Researcher: The target is a pyridoxamine 5'-phosphate oxidase-related FMN-binding protein from the Terrabacteria group.

Target sequence: MLATIKSDGRPQLSPVMPFYDREADVLYVSMTEGRAKTANLRRDPRAALEVTSADGGSWATAEGAVTLTGPGTEPHGPEVEALVRYYRLAAGEHPDWEEYRSVMVSDRRVLMTMTVDHVYGAKLR

Starting minibinder: RKNYSDEQLELFLDLFAAAFGYPDENGKFRFSERMLAVLRSDPKYANASEEELIPHIGFDDFYDN

Here is the predicted structure of the unmutated complex.
Amino acid sequence: MLATIKSDGRPQLSPVMPFYDREADVLYVSMTEGRAKTANLRRDPRAALEVTSADGGSWATAEGAVTLTGPGTEPHGPEVEALVRYYRLAAGEHPDWEEYRSVMVSDRRVLMTMTVDHVYGAKLR
Amino acid sequence: RKNYSDEQLELFLDLFAAAFGYPDENGKFRFSERMLAVLRSDPKYANASEEELIPHIGFDDFYDN
Repeated sequence: MLATIKSDGRPQLSPVMPFYDREADVLYVSMTEGRAKTANLRRDPRAALEVTSADGGSWATAEGAVTLTGPGTEPHGPEVEALVRYYRLAAGEHPDWEEYRSVMVSDRRVLMTMTVDHVYGAKLR
Repeated sequence: RKNYSDEQLELFLDLFAAAFGYPDENGKFRFSERMLAVLRSDPKYANASEEELIPHIGFDDFYDN
């Protein structure tokens, strides 16, 4: 779950699929420009990512500051290159990079990069 | 300045790996069994390999609803 801050200061929670880059010590989330979470982060870069175990007994939250890259309008522009680099780190080589780049433009895809500034959680037991 | 221990970070990453997946030793993403069960509950993907799932579903915003 990603927590972002609405214009009225209330939290907004939405499910996301994050990727942790150990070398850079950052979390990535790919999102669409039109989402409420994206608008919230453009206004207030504070975010938290929470994960919970399947049985609900263990959980952890990472907090940090967000930078948003995109959306790009050029398949070979710097914004889409950031998404290509992200995909390569997270998943390896895409079977059709030109198709991937085109979809990143048409979907208005935005890369969220979050620093890991604070972590807290608990294990059941 | 970072305000967490190695143990706190590893707890977060272990839970993340169990919920979604992780890159293997070659940097290729592998879905967790939990995430594969969710993905394959859709009849469209019931028999899909992980390699077929990643490009078609998109790793980038899987929960795009």

Modeller: Every structure and outcome here is a computed prediction, not a lab measurement.

Researcher: The first candidate is R34Q. In the binder's second helix, R34 hydrogen-bonds to the backbone of target T52 and rests against A54. How does predicted affinity change?

Modeller: It holds about steady, so the start remains the running best. Glutamine only grazes target A54, while binder G27 and F29 gain backbone hydrogen bonds to target G92 and A91, which may compensate.

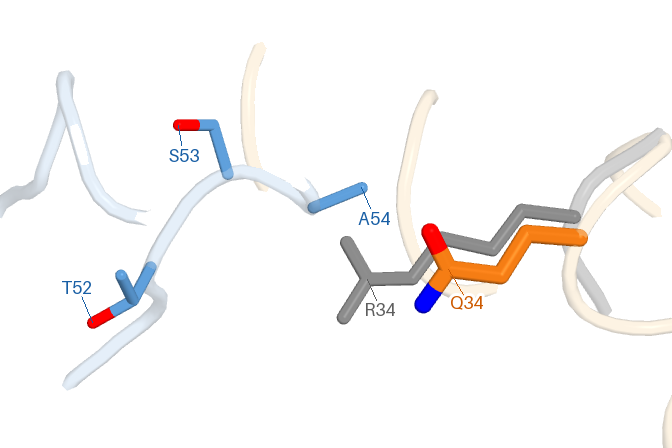
R34Q beside target T52, S53 and A54, with the old side chain gray, the new one orange and target residues blue. The close-ups each come from a single predicted structure, whose polar contacts are dashed; only those that persist from model to model count as bonds in the text.

Researcher: Binder A18 has no steady contact, and F29 brushes target A90 and A91. Is binding better after A18E and F29Y?

Modeller: Far better, the prediction says, and this becomes the running best. From the first helix, E18 hydrogen-bonds to the backbone of target A54, while Y29 meets target F19. Binder F16 also gains target Y20 and L27. Either mutation could be responsible.

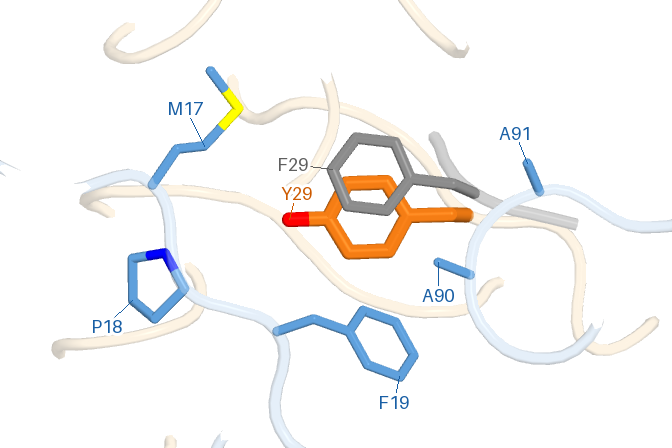
F29Y with target M17, P18, F19, A90 and A91.

Researcher: Is R34Q favourable when paired with F59L? Binder R34 still bonds to target T52, and loop residue F59 lies against target M104.

Modeller: Strongly unfavourable, as modelled. Q34 has no steady contact, and L59 only skims target R109. R34Q was neutral earlier, which casts suspicion on the leucine, though the background has changed.

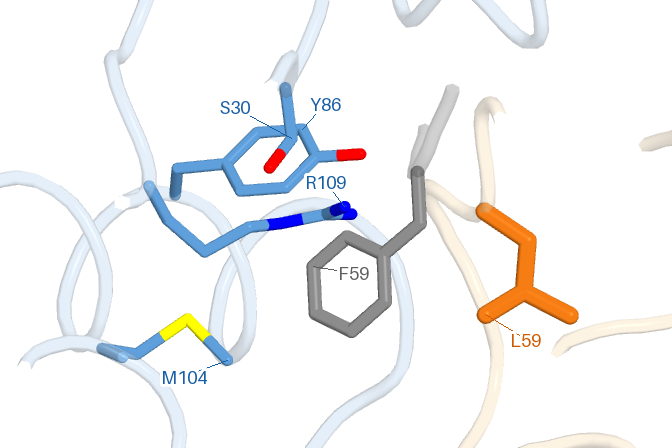
F59L with target S30, Y86, M104 and R109.

Researcher: What do R1N, A19E and F59Q do to complex formation? Binder R1 and A19 lightly touch target D117 and V51 respectively, and F59 has its M104 contact.

Modeller: It is predicted to be favoured, and all three carry forward. E19 hydrogen-bonds to the backbone of target T52, while N1 and Q59 make only glancing contacts. The new bond is a plausible cause, but it is not isolated.

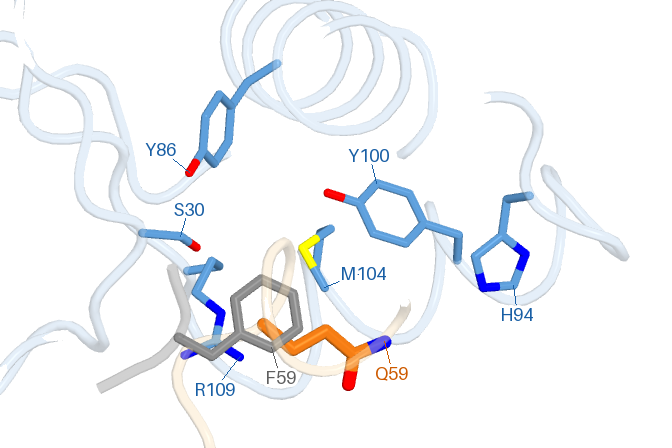
F59Q with target S30, Y100, M104 and R109.

Researcher: Binder K2 forms a salt bridge with target D25, and P55 grazes target Y87. How does affinity respond to K2Y and P55W?

Modeller: Predicted affinity falls sharply. W55 reaches target Y87, H94 and Y100, but target D25 loses both the salt bridge and its hydrogen bond from binder Y4. Those polar links may be worth more than the added aromatic contact.

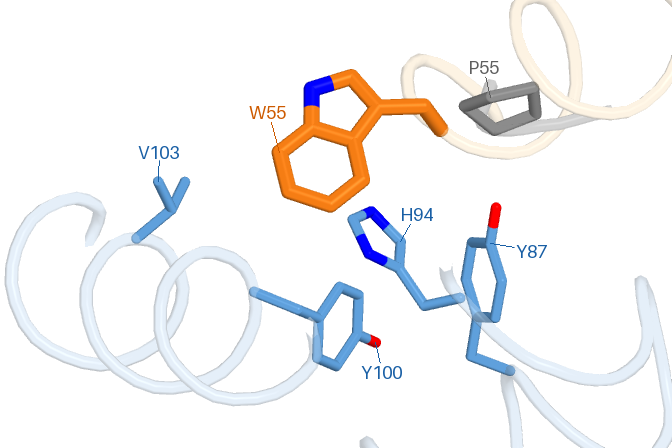
P55W with target Y87, H94, Y100 and V103.

Researcher: Binder L13 contacts target Y20, M35 contacts target M17, and D61 brushes target R109. Is binding better after L13A, M35V and D61P?

Modeller: No, it is predicted to be worse. A13 and V35 keep those partners, and P61 meets target M17, but binder R34 lets go of target T52 and A54. Smaller side chains or a stiffer loop might shift the fit.

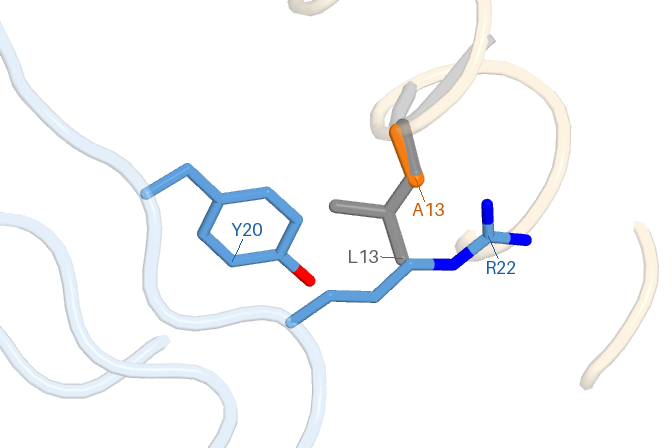
L13A with target Y20 and R22.

Researcher: Are N1Y, M35R and D64L favourable? Binder N1 skims target D117, M35 lies against target M17, and D64 forms salt bridges with target R35 and K37.

Modeller: Unfavourable, by prediction. The first two positions keep their contacts, but L64 only grazes target R35. Leucine cannot pair with that positive patch, a likely cost, though the other mutations may contribute.

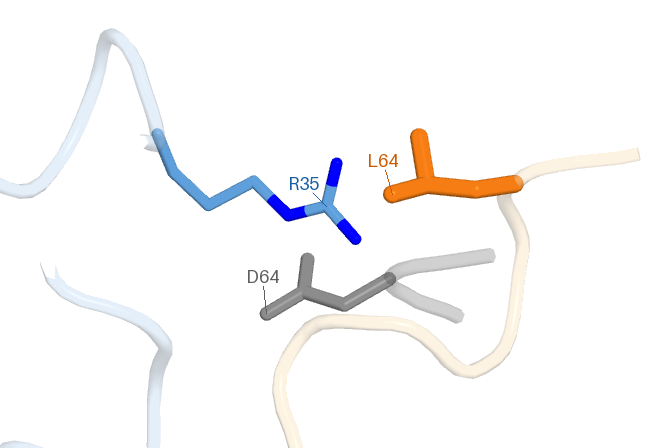
D64L near target R35, with the old binder laid onto the new pose.

Researcher: Binder E18 touches target S53 and bonds to the A54 backbone. What does E18Y do to complex formation?

Modeller: It is predicted to be disfavoured. Tyrosine lies against both residues without the hydrogen bond, and binder R34 loses its hold on target T52 and A54. This exposed backbone seems to suit glutamate better than a bulky ring.

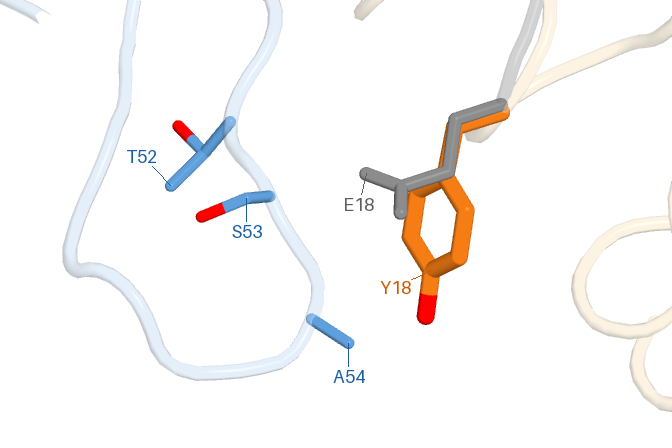
E18Y with target T52, S53 and A54.

Researcher: Binder F31 and D61 make faint contact with target M17 and R109 respectively. How does affinity change with F31Y and D61N?

Modeller: Predicted affinity stays about level, so neither is kept. Y31 settles against target M17 and bonds to the A90 backbone, while N61 hydrogen-bonds to target R109. The contacts don't explain why these additions bring no gain.

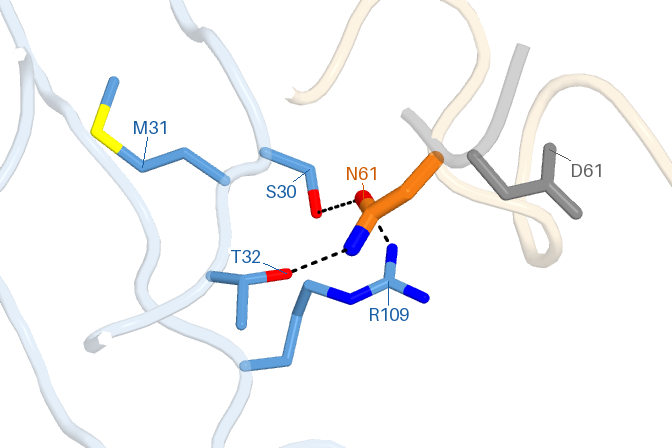
D61N with target S30, M31, T32 and R109.

Researcher: Is binding better after R34L and D64E? Binder R34 holds target T52 and A54, and D64 pairs with target R35 and K37.

Modeller: No, it is predicted to be far worse. The binder cannot be placed reliably, so there are no new contacts to interpret. Leucine gives up side-chain hydrogen bonding and glutamate lengthens the acid's reach, but their effects cannot be separated.

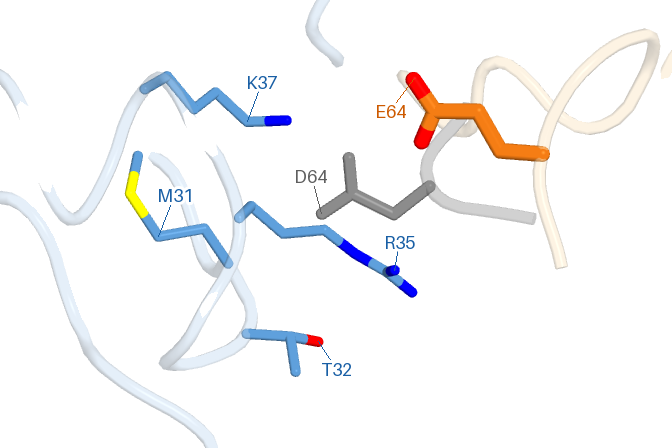
D64E near target M31, T32, R35 and K37, with the variant laid onto the earlier design's pose.

Researcher: In the binder's last loop, D60 rests against target M31. Is D60F favourable or unfavourable?

Modeller: Favourable in the prediction, making this the running best. F60 lies against target M17 and its backbone bonds to target R109. Binder Y29 and F31 also close in on M17. Aromatic rings suit methionine's nonpolar, polarizable side chain, so this cluster probably explains the gain.

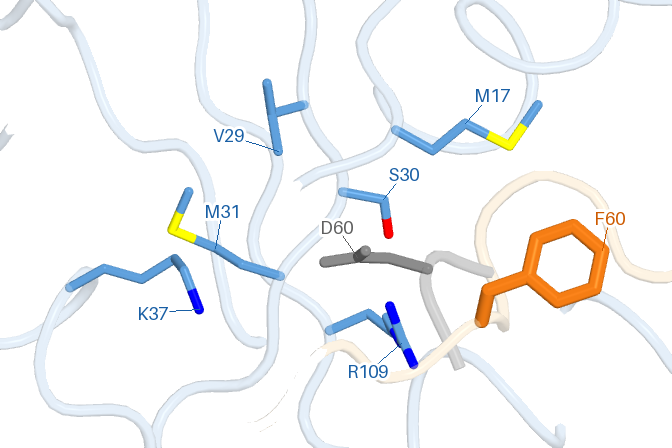
D60F with target M17, M31 and R109.

Researcher: What do Q8K, L11F and F60R do to complex formation? Binder Q8 bonds to the backbone of target V119, L11 sits against target A60, G121 and A122, and F60 covers target M17.

Modeller: It is predicted to be disfavoured. K8 touches V119 without the bond, F11 shifts toward target S58 and K123, and R60 leaves M17 for target D107. Both the lost bond and the thinned aromatic cluster could matter.

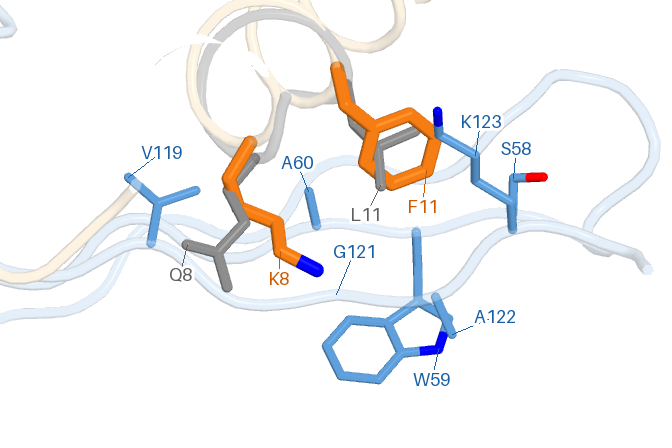
L11F and Q8K with target S58, A60, V119, G121, A122 and K123.

Researcher: Binder F16 nestles among target P18, F19, Y20, L27, L49 and V51, and R34 bonds to target T52. How does affinity change with F16L and R34E?

Modeller: Predicted affinity falls. L16 retains only P18, and E34 just brushes target A54. Leucine is probably too small to span this hydrophobic patch, although the charge reversal may also cost something.

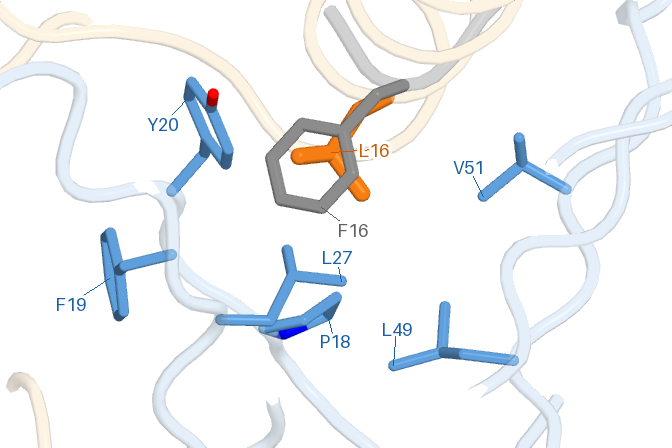
F16L with target P18, F19, Y20, L27, L49 and V51.

Researcher: Is binding better after K2R, F60D and N65Q? Binder K2 links to target D25 and V116, F60 to target M17 and R109, and N65 grazes target R35 and A36.

Modeller: No, modelled binding is worse. Binder R2 loses the salt bridge despite keeping the charge, and Q65 stays peripheral. D60 returns to target M31, and binder Y29 leaves M17. Undoing the helpful D60F likely accounts for part of the decline.

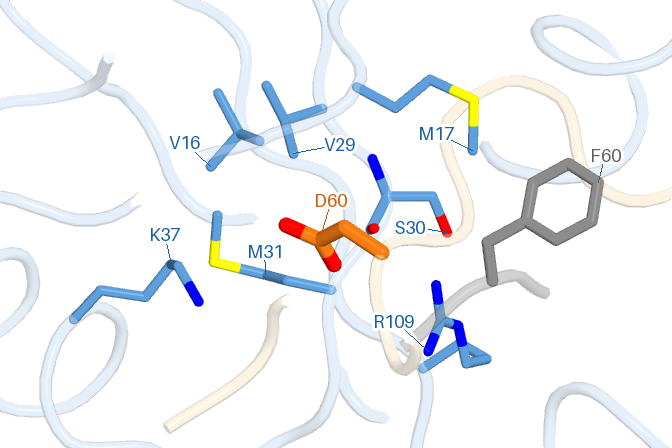
F60D with target M17, M31 and R109.

Researcher: Are N3K, Y29F and R34Q favourable? Binder N3 makes backbone bonds with target D117 and H118, Y29 contacts target M17 and A91, and R34 holds target T52 and A54.

Modeller: They are predicted to be unfavourable. K3 loses the bond to H118, F29 keeps only M17, and Q34 loses the bond to T52. Since R34Q alone was neutral at the start, the other two are suspects, or small losses may add up.

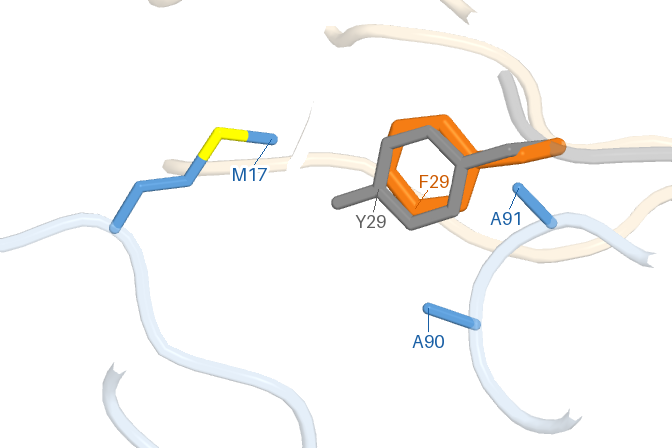
Y29F with target M17, A90 and A91.

Researcher: Binder Y4 hydrogen-bonds to target D25 and lies along V116 to V119, while E19 bonds to the backbone of target T52. What do Y4H and E19L do to complex formation?

Modeller: It is predicted to be strongly disfavoured. H4 keeps the D25 bond and adds one to V116, but loses contact with D117 and H118. L19 touches target V51, and its side chain cannot hydrogen-bond. The smaller ring, the lost polar link or both may be responsible.

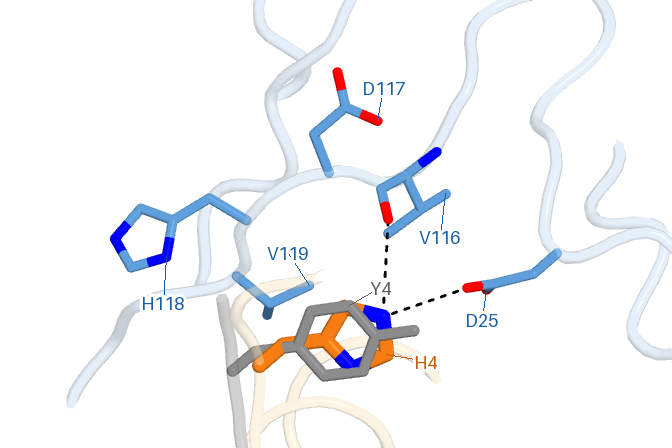
Y4H with target D25 and V116 to V119.

Researcher: Binder G27 skims target A90 and A91, and R34 still holds target T52 and A54. How does affinity change with G27L and R34Y?

Modeller: Predicted affinity drops. Neither new residue finds a steady partner, and binder Y29 loses target A91. Replacing glycine may disturb that strand of the binder, but the tyrosine could share the blame.

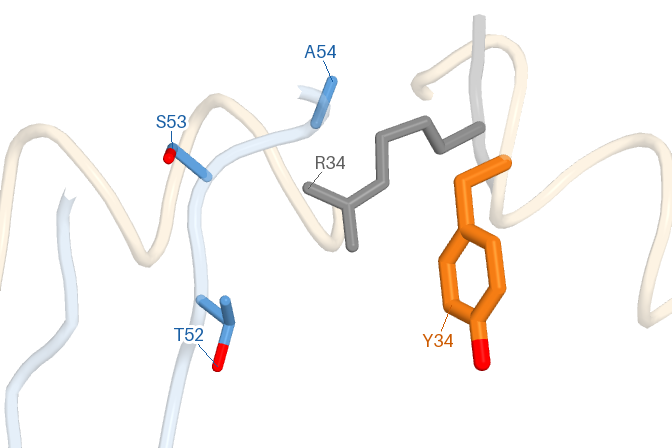
R34Y with target T52, S53 and A54.

Researcher: Which candidate is best overall?

Modeller: The one carrying R1N, A18E, A19E, F29Y, F59Q and D60F. It is predicted to bind far better than the start, with a confidently modelled interface.

Final sequence: NKNYSDEQLELFLDLFAEEFGYPDENGKYRFSERMLAVLRSDPKYANASEEELIPHIGQFDFYDN

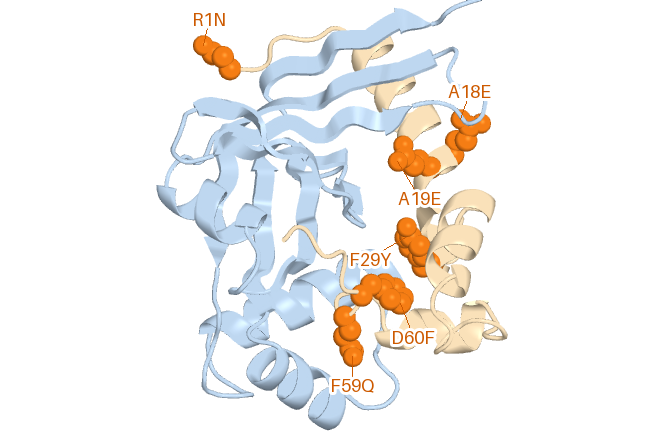
The whole final complex, with the target pale blue, the binder pale orange and side chains that differ from the start as orange spheres.

Researcher: What does this target want from a binder?

Modeller: The predictions favour a hydrophobic face on the first helix, with binder L11, F12, L15 and a full-sized aromatic at 16 covering the surface around target L27, L49, V51 and A60. Beside it, they favour glutamates at binder 18 and 19, facing target T52 to A54. Target M17 is best surrounded by aromatics at binder 29, 31 and 60. Single mutations support E18 and F60, while most other preferences rest on contacts or combined changes.

At the ends, the predictions favour polar anchors: binder K2, N3, Y4 and Q8 against target D25 and V116 to V119, and binder D64 against target R35 and K37. Arginine is the safest choice at binder 34, although glutamine is tolerated in the starting design.

They argue against shrinking the rings at binder 4 and 16, putting a charge at 60, or trading the polar anchors for hydrophobic bulk. Extra contacts alone do not ensure better predicted binding.